Side-chain swaps in a minibinder against an Actinomycetes alpha/beta hydrolase

The surface this minibinder covers is a beta strand and its neighbouring helices and loops, on an alpha/beta hydrolase family protein from Actinomycetes. The binder has 63 residues, folded into three strands and a helix.

Target sequence: MSSGGALGLEAAAAGLPVELLAVYEPPYTPGTSGLRFKARCTARLERLLAAGDRGGAVELFLSMTGVAEETAARMRRTPVWAELEARAHTLAYDDALLGDGAIPAERFSAVAARTLVICGGFSSAPARAATRTLAEALPRGRHRTLTGQMREVAPQVLAPVLTEFFARDVYAYRRAS

Starting binder: MFLFVQRFPKEGDKYTYLLVLARPDPDSGGVRTASAVVEVRDDPEEIARKLKEAIQELMRKLN

Modelled complex:
Amino acid sequence: MSSGGALGLEAAAAGLPVELLAVYEPPYTPGTSGLRFKARCTARLERLLAAGDRGGAVELFLSMTGVAEETAARMRRTPVWAELEARAHTLAYDDALLGDGAIPAERFSAVAARTLVICGGFSSAPARAATRTLAEALPRGRHRTLTGQMREVAPQVLAPVLTEFFARDVYAYRRAS
Amino acid sequence: MFLFVQRFPKEGDKYTYLLVLARPDPDSGGVRTASAVVEVRDDPEEIARKLKEAIQELMRKLN
Repeated sequence: MSSGGALGLEAAAAGLPVELLAVYEPPYTPGTSGLRFKARCTARLERLLAAGDRGGAVELFLSMTGVAEETAARMRRTPVWAELEARAHTLAYDDALLGDGAIPAERFSAVAARTLVICGGFSSAPARAATRTLAEALPRGRHRTLTGQMREVAPQVLAPVLTEFFARDVYAYRRAS
Repeated sequence: MFLFVQRFPKEGDKYTYLLVLARPDPDSGGVRTASAVVEVRDDPEEIARKLKEAIQELMRKLN
């Protein structure tokens, strides 16, 4: 069970080929600690890489984000899997595995992915502050607040926001190419 | 709750998305997660439909 929360950002910072990232209420709150689990996973990751088991290393990294085994198995059947394996060695150098739960601003300054960081309007003040701080630490980060009245956002509210974000980038790519 | 949606580089005419939804589990002190992989054509309407369906399914699984 992973409590790391922001592993999409850690993957991008580690050099995995993430083009776009959207994060709803990332778990970087002041006073949060406990990345000791990640330190143990780092040791296993290093052993897998040393043994040449790059697929195993990617699978372990994904499991840290809460990706189920059956989902990872489906990832293995996608065209992107070979690229993930090719870059598996970068996973061992991720300083986030040694962090204290604070936003690693220096490491995230390397994230090239356009990133949308979203929080709910009624989220706690620390949570809102964390999302703003995270977006500011990312070179291509944007922050958005959803004005919904619930602690949990409804899919009907969140999905259009995410879809607009991902579709807009598709149009931008076509124009630039 | 928190949600990550990651898009990987297009291969052929399709994008691959990895979605992870997590919610705190107050009983265990940890988190409950659900995840999905979506492959979809480079078509805004298809992307919108597939992502909405995936998010709805993930929320249902963690309900």

Every structure and verdict on binding here is predicted from a modelled interface, not measured. Each round makes swaps in the binder and compares the result with the running best.

1. Alanine in place of Phe4 and tyrosine in place of Arg7 on the first strand, with lysine in place of Thr33 on the third, give a large predicted loss. No reliable pose emerges. Arg7 had formed salt bridges with target Glu19 and Asp169, which tyrosine cannot do. That is a plausible cost, but the other swaps also disturb residues that touched the target, at its Gly5, Val23 and Gly66.

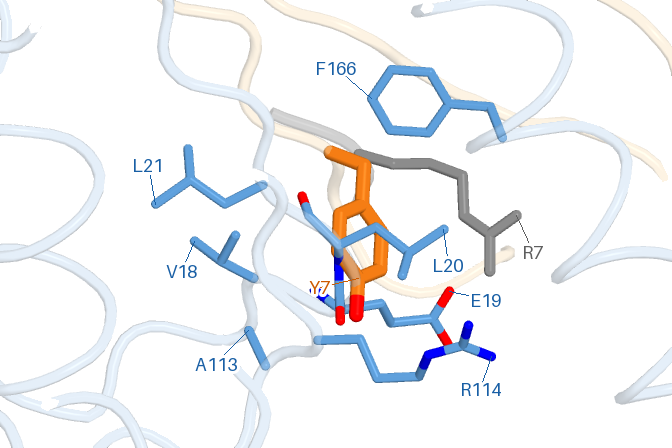
Tyrosine (orange) in place of Arg7 (gray), overlaid on the earlier pose, with target residues including Glu19, Leu20 and Phe166 in blue. Only one of the repeated predictions is pictured each time, with dashes for its possible hydrogen bonds; the description keeps to bonds found in a majority of the models.

2. Leucine in place of Val5, with lysine in place of Pro9 in the following loop, is strongly disfavored by the calculation. Val5 had paired its backbone with target Ala22 and rested against target Phe166, while Pro9 lay on target Pro17 and Glu19. Leucine might crowd the strand pairing, but the variant cannot be placed confidently enough to tell.

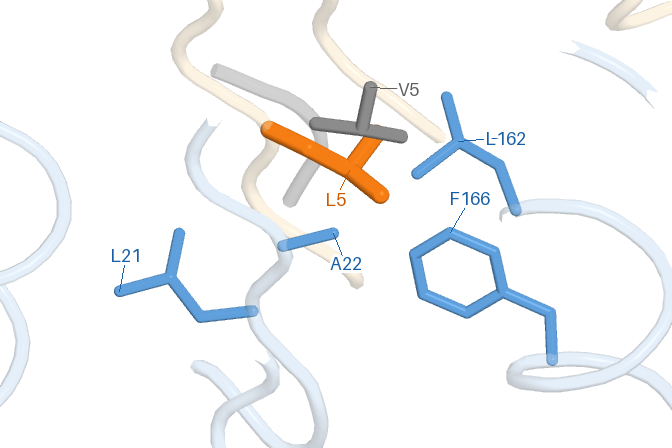
Leucine in place of Val5, overlaid on the earlier pose near target Ala22, Leu162 and Phe166.

3. Tyrosine in place of Phe2 on the first strand and phenylalanine in place of Lys52 on the helix are together predicted to be neutral. The ring at position 2 moves from target Gly5 to target Glu25, Pro26 and Pro27. Phe52 touches target Ala159 just as lysine did. The starting design remains the running best.

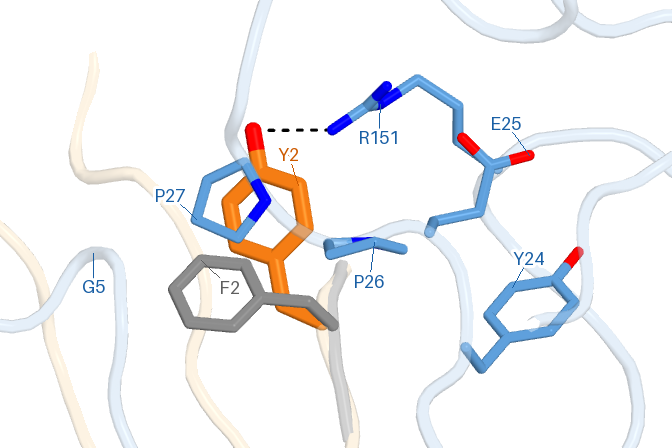
Tyrosine in place of Phe2, with target Gly5, Glu25, Pro26 and Pro27.

4. With leucine in place of Phe8, the design ranks far lower. From its loop, Phe8 had reached target Pro17, Val18, Met75, Val80 and Leu84, and the variant has no convincing pose. This swap stands alone, so the loss belongs to it. Leucine is hydrophobic too, but probably too small to span this pocket.

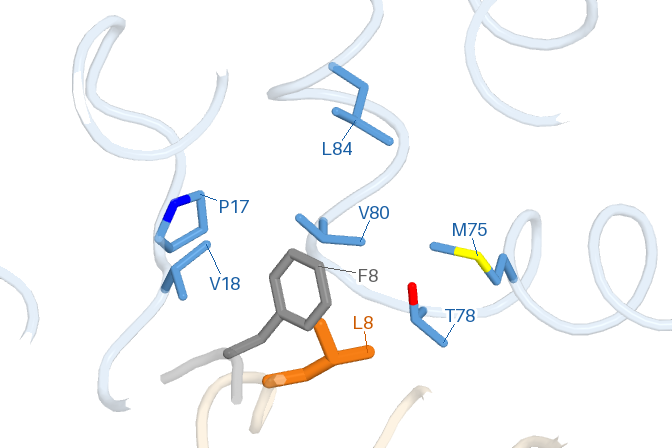
Leucine in place of Phe8, among target Pro17, Val18, Met75, Val80 and Leu84.

5. Methionine in place of Pro9 leaves the ranking about level. It keeps the packing on target Pro17 and Glu19 and, having the amide hydrogen that proline lacks, adds a backbone hydrogen bond to that Pro17. The binder's helix meanwhile gains some contacts and sheds others, possibly offsetting the new bond. Proline stays.

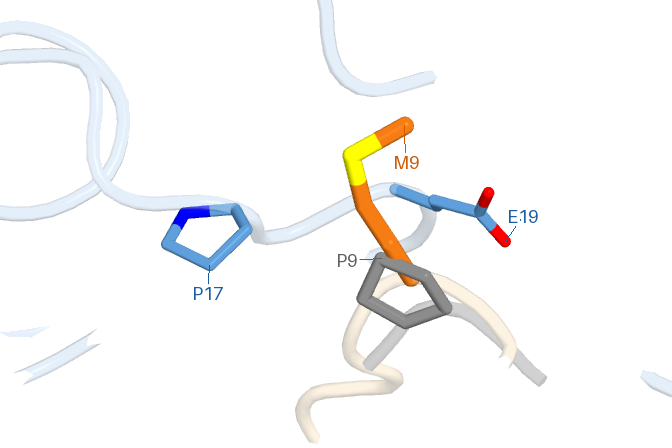
Methionine in place of Pro9, beside target Pro17 and Glu19.

6. Tyrosine in place of Phe2, now with leucine in place of Lys52, is expected to enhance affinity. Tyr2 lies against target Pro26 and Pro27, a natural setting for an aromatic ring, and Leu52 reaches target Pro155 as well as Ala159. Only position 52 differs from round 3, so leucine appears to fit there better than phenylalanine, though tyrosine's share is unknown. Both swaps carry forward.

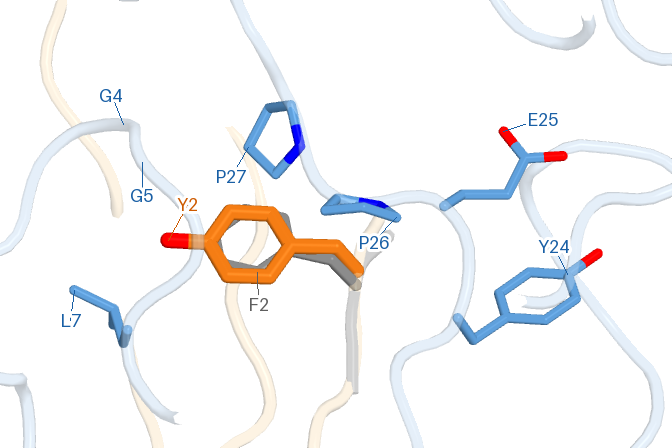
Tyrosine in place of Phe2, near target Gly5, Tyr24, Pro26 and Pro27.

7. Tyrosine in place of Leu3, lysine in place of Thr16 and isoleucine in place of Leu52 are predicted to be strongly deleterious. Leu3 had paired its backbone with target Tyr24, and Thr16, on the second strand, had touched target Thr78 and Val80. Extra bulk on the pairing strand, a charge beside the Phe8 pocket or a beta-branched residue in the helix could each hurt. With no dependable pose, these remain guesses.

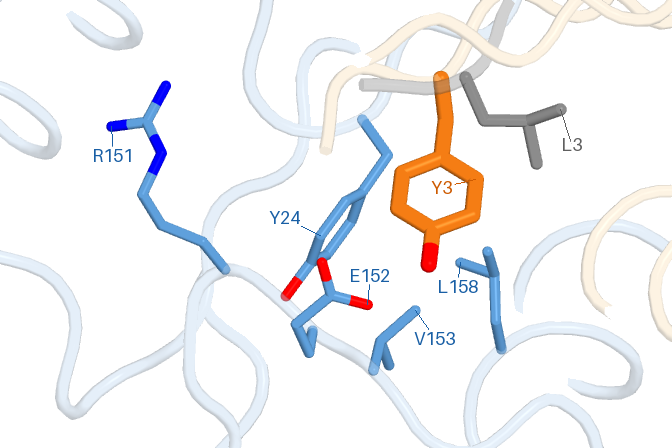
Tyrosine in place of Leu3, overlaid on the earlier pose near target Tyr24, Val153 and Leu158.

8. Isoleucine in place of Phe4 and tyrosine in place of Ile47 make little predicted difference. Ile4 keeps the contacts with target Leu21 and Val23 and adds target Gly8. On the helix, Ile47 had only grazed target Thr163, whereas Tyr47 meets target Phe166. The added packing brings no clear benefit, and neither swap is kept.

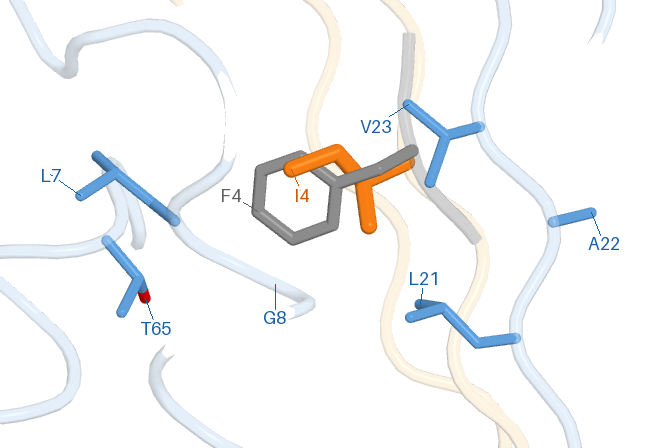
Isoleucine in place of Phe4, with target Gly8, Leu21 and Val23.

9. Isoleucine in place of Arg7 and serine in place of Glu39 bring a large predicted loss. Arg7 had made a salt bridge with target Glu19 and a hydrogen bond to the backbone of target Phe166, while Glu39, on the third strand, touched target Thr78. The variant's placement is uncertain. As in round 1, losing arginine is a likely cause, though neither round isolates it.

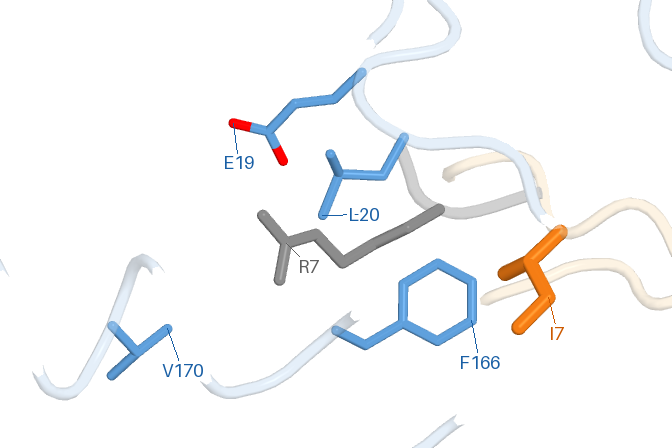
Isoleucine in place of Arg7, overlaid on the earlier pose near target Glu19, Leu20 and Phe166.

10. Serine in place of Phe4 is strongly favored by the calculation. The ring's packing on target Leu21 and Val23 gives way to a hydrogen bond with the backbone of target Gly8. Since the isoleucine variant was neutral, this spot seems to prefer a small hydrogen-bonding group to hydrophobic bulk. The alanine of round 1 was small too, but lacked the hydroxyl and came with other swaps. Ser4 joins the running best.

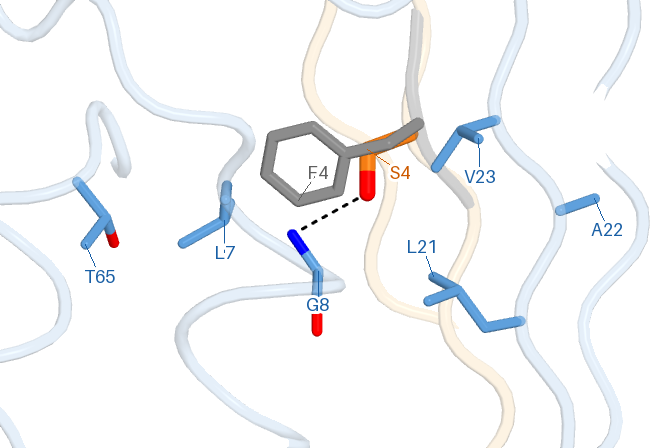
Serine in place of Phe4, with target Gly8, Leu21 and Val23.

11. Glutamate in place of Ile47 is expected to reduce affinity. In the running best, Ile47 now rests on target Thr163. Glutamate only brushes target Phe166, and binder Pro44 loses contact with target Ala167. A carboxylate probably suits this largely nonpolar helix face poorly.

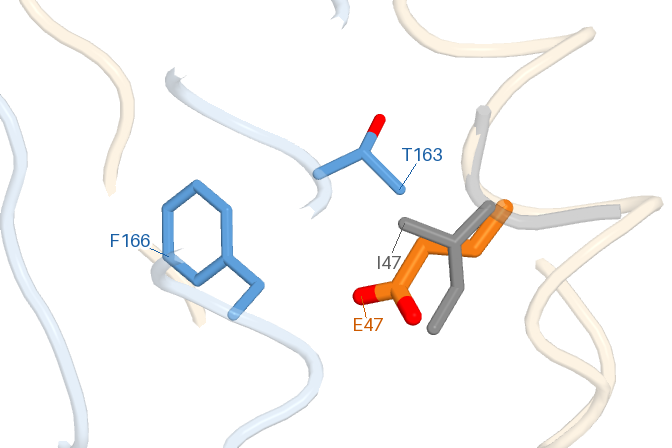
Glutamate in place of Ile47, near target Thr163 and Phe166.

12. With lysine in place of Met1, tryptophan in place of Ser35 and methionine in place of Val37, the design ranks much lower. On the third strand, Ser35 had hydrogen-bonded to target Thr71 and the backbone of target Ala68; tryptophan merely leans on target Thr71 and Arg74. Met37 shifts to target Thr78, and Lys1 trades methionine's contacts for a salt bridge with target Glu152. Binder Phe8 also loses target Met75 and Leu84, suggesting that the added bulk pushes this side of the interface apart.

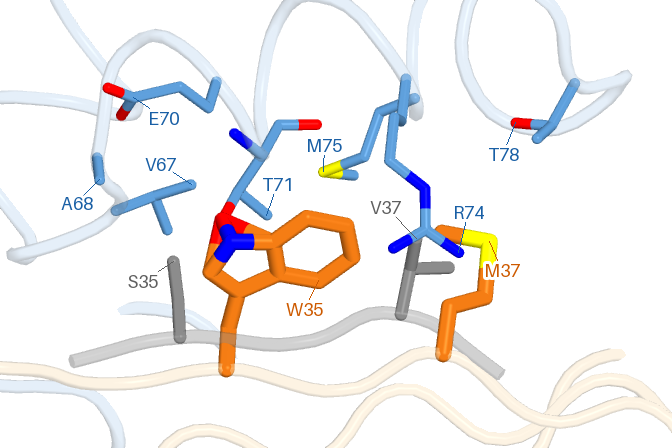
Tryptophan in place of Ser35 and methionine in place of Val37, with target Ala68, Thr71, Arg74, Met75 and Thr78.

13. Valine in place of Gln6, tryptophan in place of Phe8 and aspartate in place of Val20 are predicted to be deleterious. Val6 keeps target Val18 but loses target Gly8. Trp8 picks up target Leu16 while giving up target Met75 and Leu84, so the larger ring may sit less well in the pocket. Asp20, on the second strand, scarcely reaches the target, much like valine. The blame cannot be divided among them.

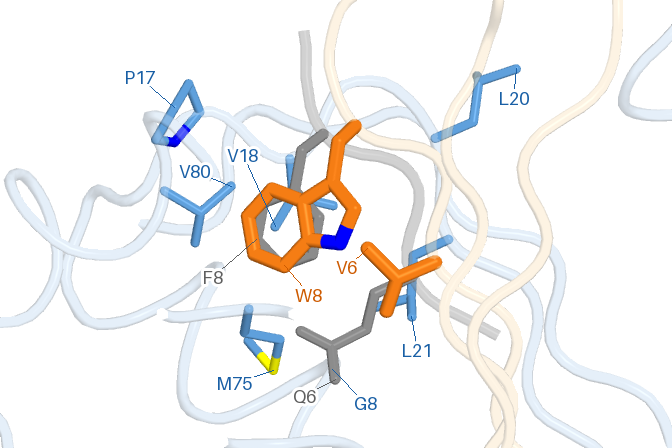
Tryptophan in place of Phe8 and valine in place of Gln6, with target Gly8, Pro17, Val18, Met75 and Val80.

14. Threonine in place of Val37 and phenylalanine in place of Met59 are predicted to be neutral. Threonine, similar to valine in shape, meets the same target residues, Thr71, Arg74 and Met75. Near the helix's end, Phe59 lies on target Pro155 as methionine did. The running best is unchanged.

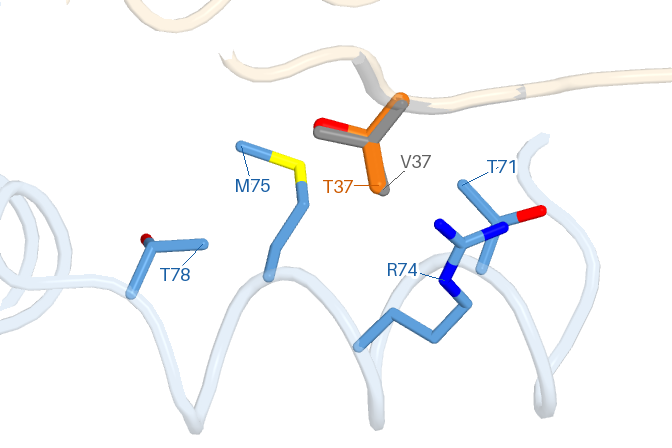
Threonine in place of Val37, facing target Thr71, Arg74 and Met75.

15. With isoleucine in place of Leu3 and valine in place of Tyr17, the design ranks about the same. Ile3 preserves the backbone bond to target Tyr24 and adds packing against that residue and target Leu158, while Val17 still reaches target Phe166. Binder Met1 and Arg7 lose some contacts, which may cancel the additions. Neither swap carries forward.

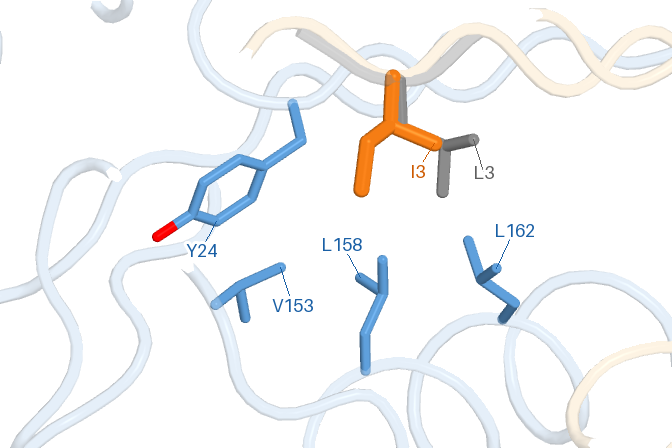
Isoleucine in place of Leu3, with target Tyr24, Val153, Leu158 and Leu162.

16. Leucine in place of Gln6, valine in place of Glu11 and leucine in place of Ile47 give a predicted gain. Each keeps its predecessor's partners and extends onto more nonpolar surface. Leu6 adds target Leu21, the loop residue Val11 adds target Val80, and Leu47 adds target Phe166 and Ala167. Broader hydrophobic coverage is the likely reason, though no single swap can be credited. All three are kept.

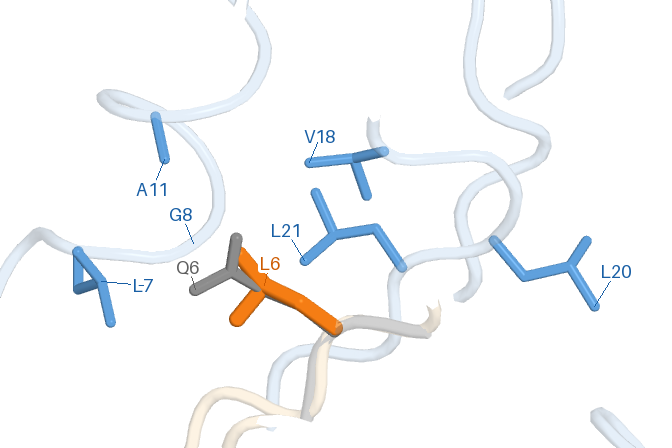
Leucine in place of Gln6, with target Gly8, Val18 and Leu21.

The overall best is the design from round 16, which ranks far higher than the start and carries Tyr2, Ser4, Leu6, Val11, Leu47 and Leu52.

Final binder: MYLSVLRFPKVGDKYTYLLVLARPDPDSGGVRTASAVVEVRDDPEELARKLLEAIQELMRKLN

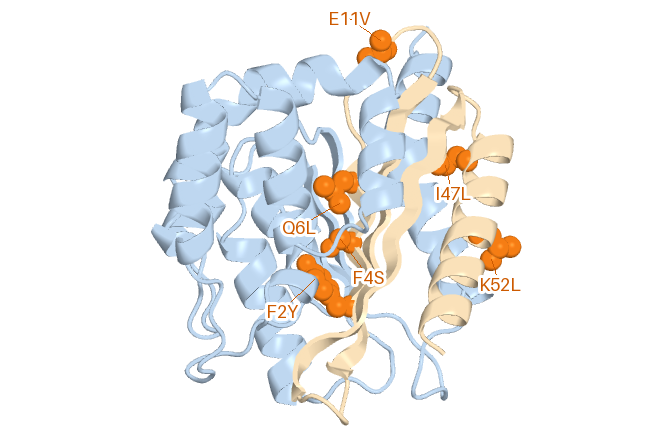
The final complex, with the target pale blue, the binder pale orange and the side chains that differ from the start as orange spheres.

So what does this target want? The predictions favor a binder whose first strand pairs, through the backbone of positions 3, 5 and 7, with the target strand from Glu19 to Tyr24. The clearest side-chain preferences are serine at 4, bonding to the backbone of target Gly8, and phenylalanine at 8, filling the hydrophobic pocket around target Val18, Met75 and Val80. Less direct evidence supports arginine at 7, facing target Glu19 and Asp169, valine at 5, and a small hydrogen-bonding residue at 35.

Around that core, the favored combinations put tyrosine at 2 against the target's prolines, leucine at 6, valine at 11, and leucines at 47 and 52 along the target helix from Pro155 to Ala167. The calculation disfavors leucine at 8 and glutamate at 47. With less certainty about the individual swaps, it also argues against removing Arg7, putting tryptophan at 8 or adding bulk at 35 and 37.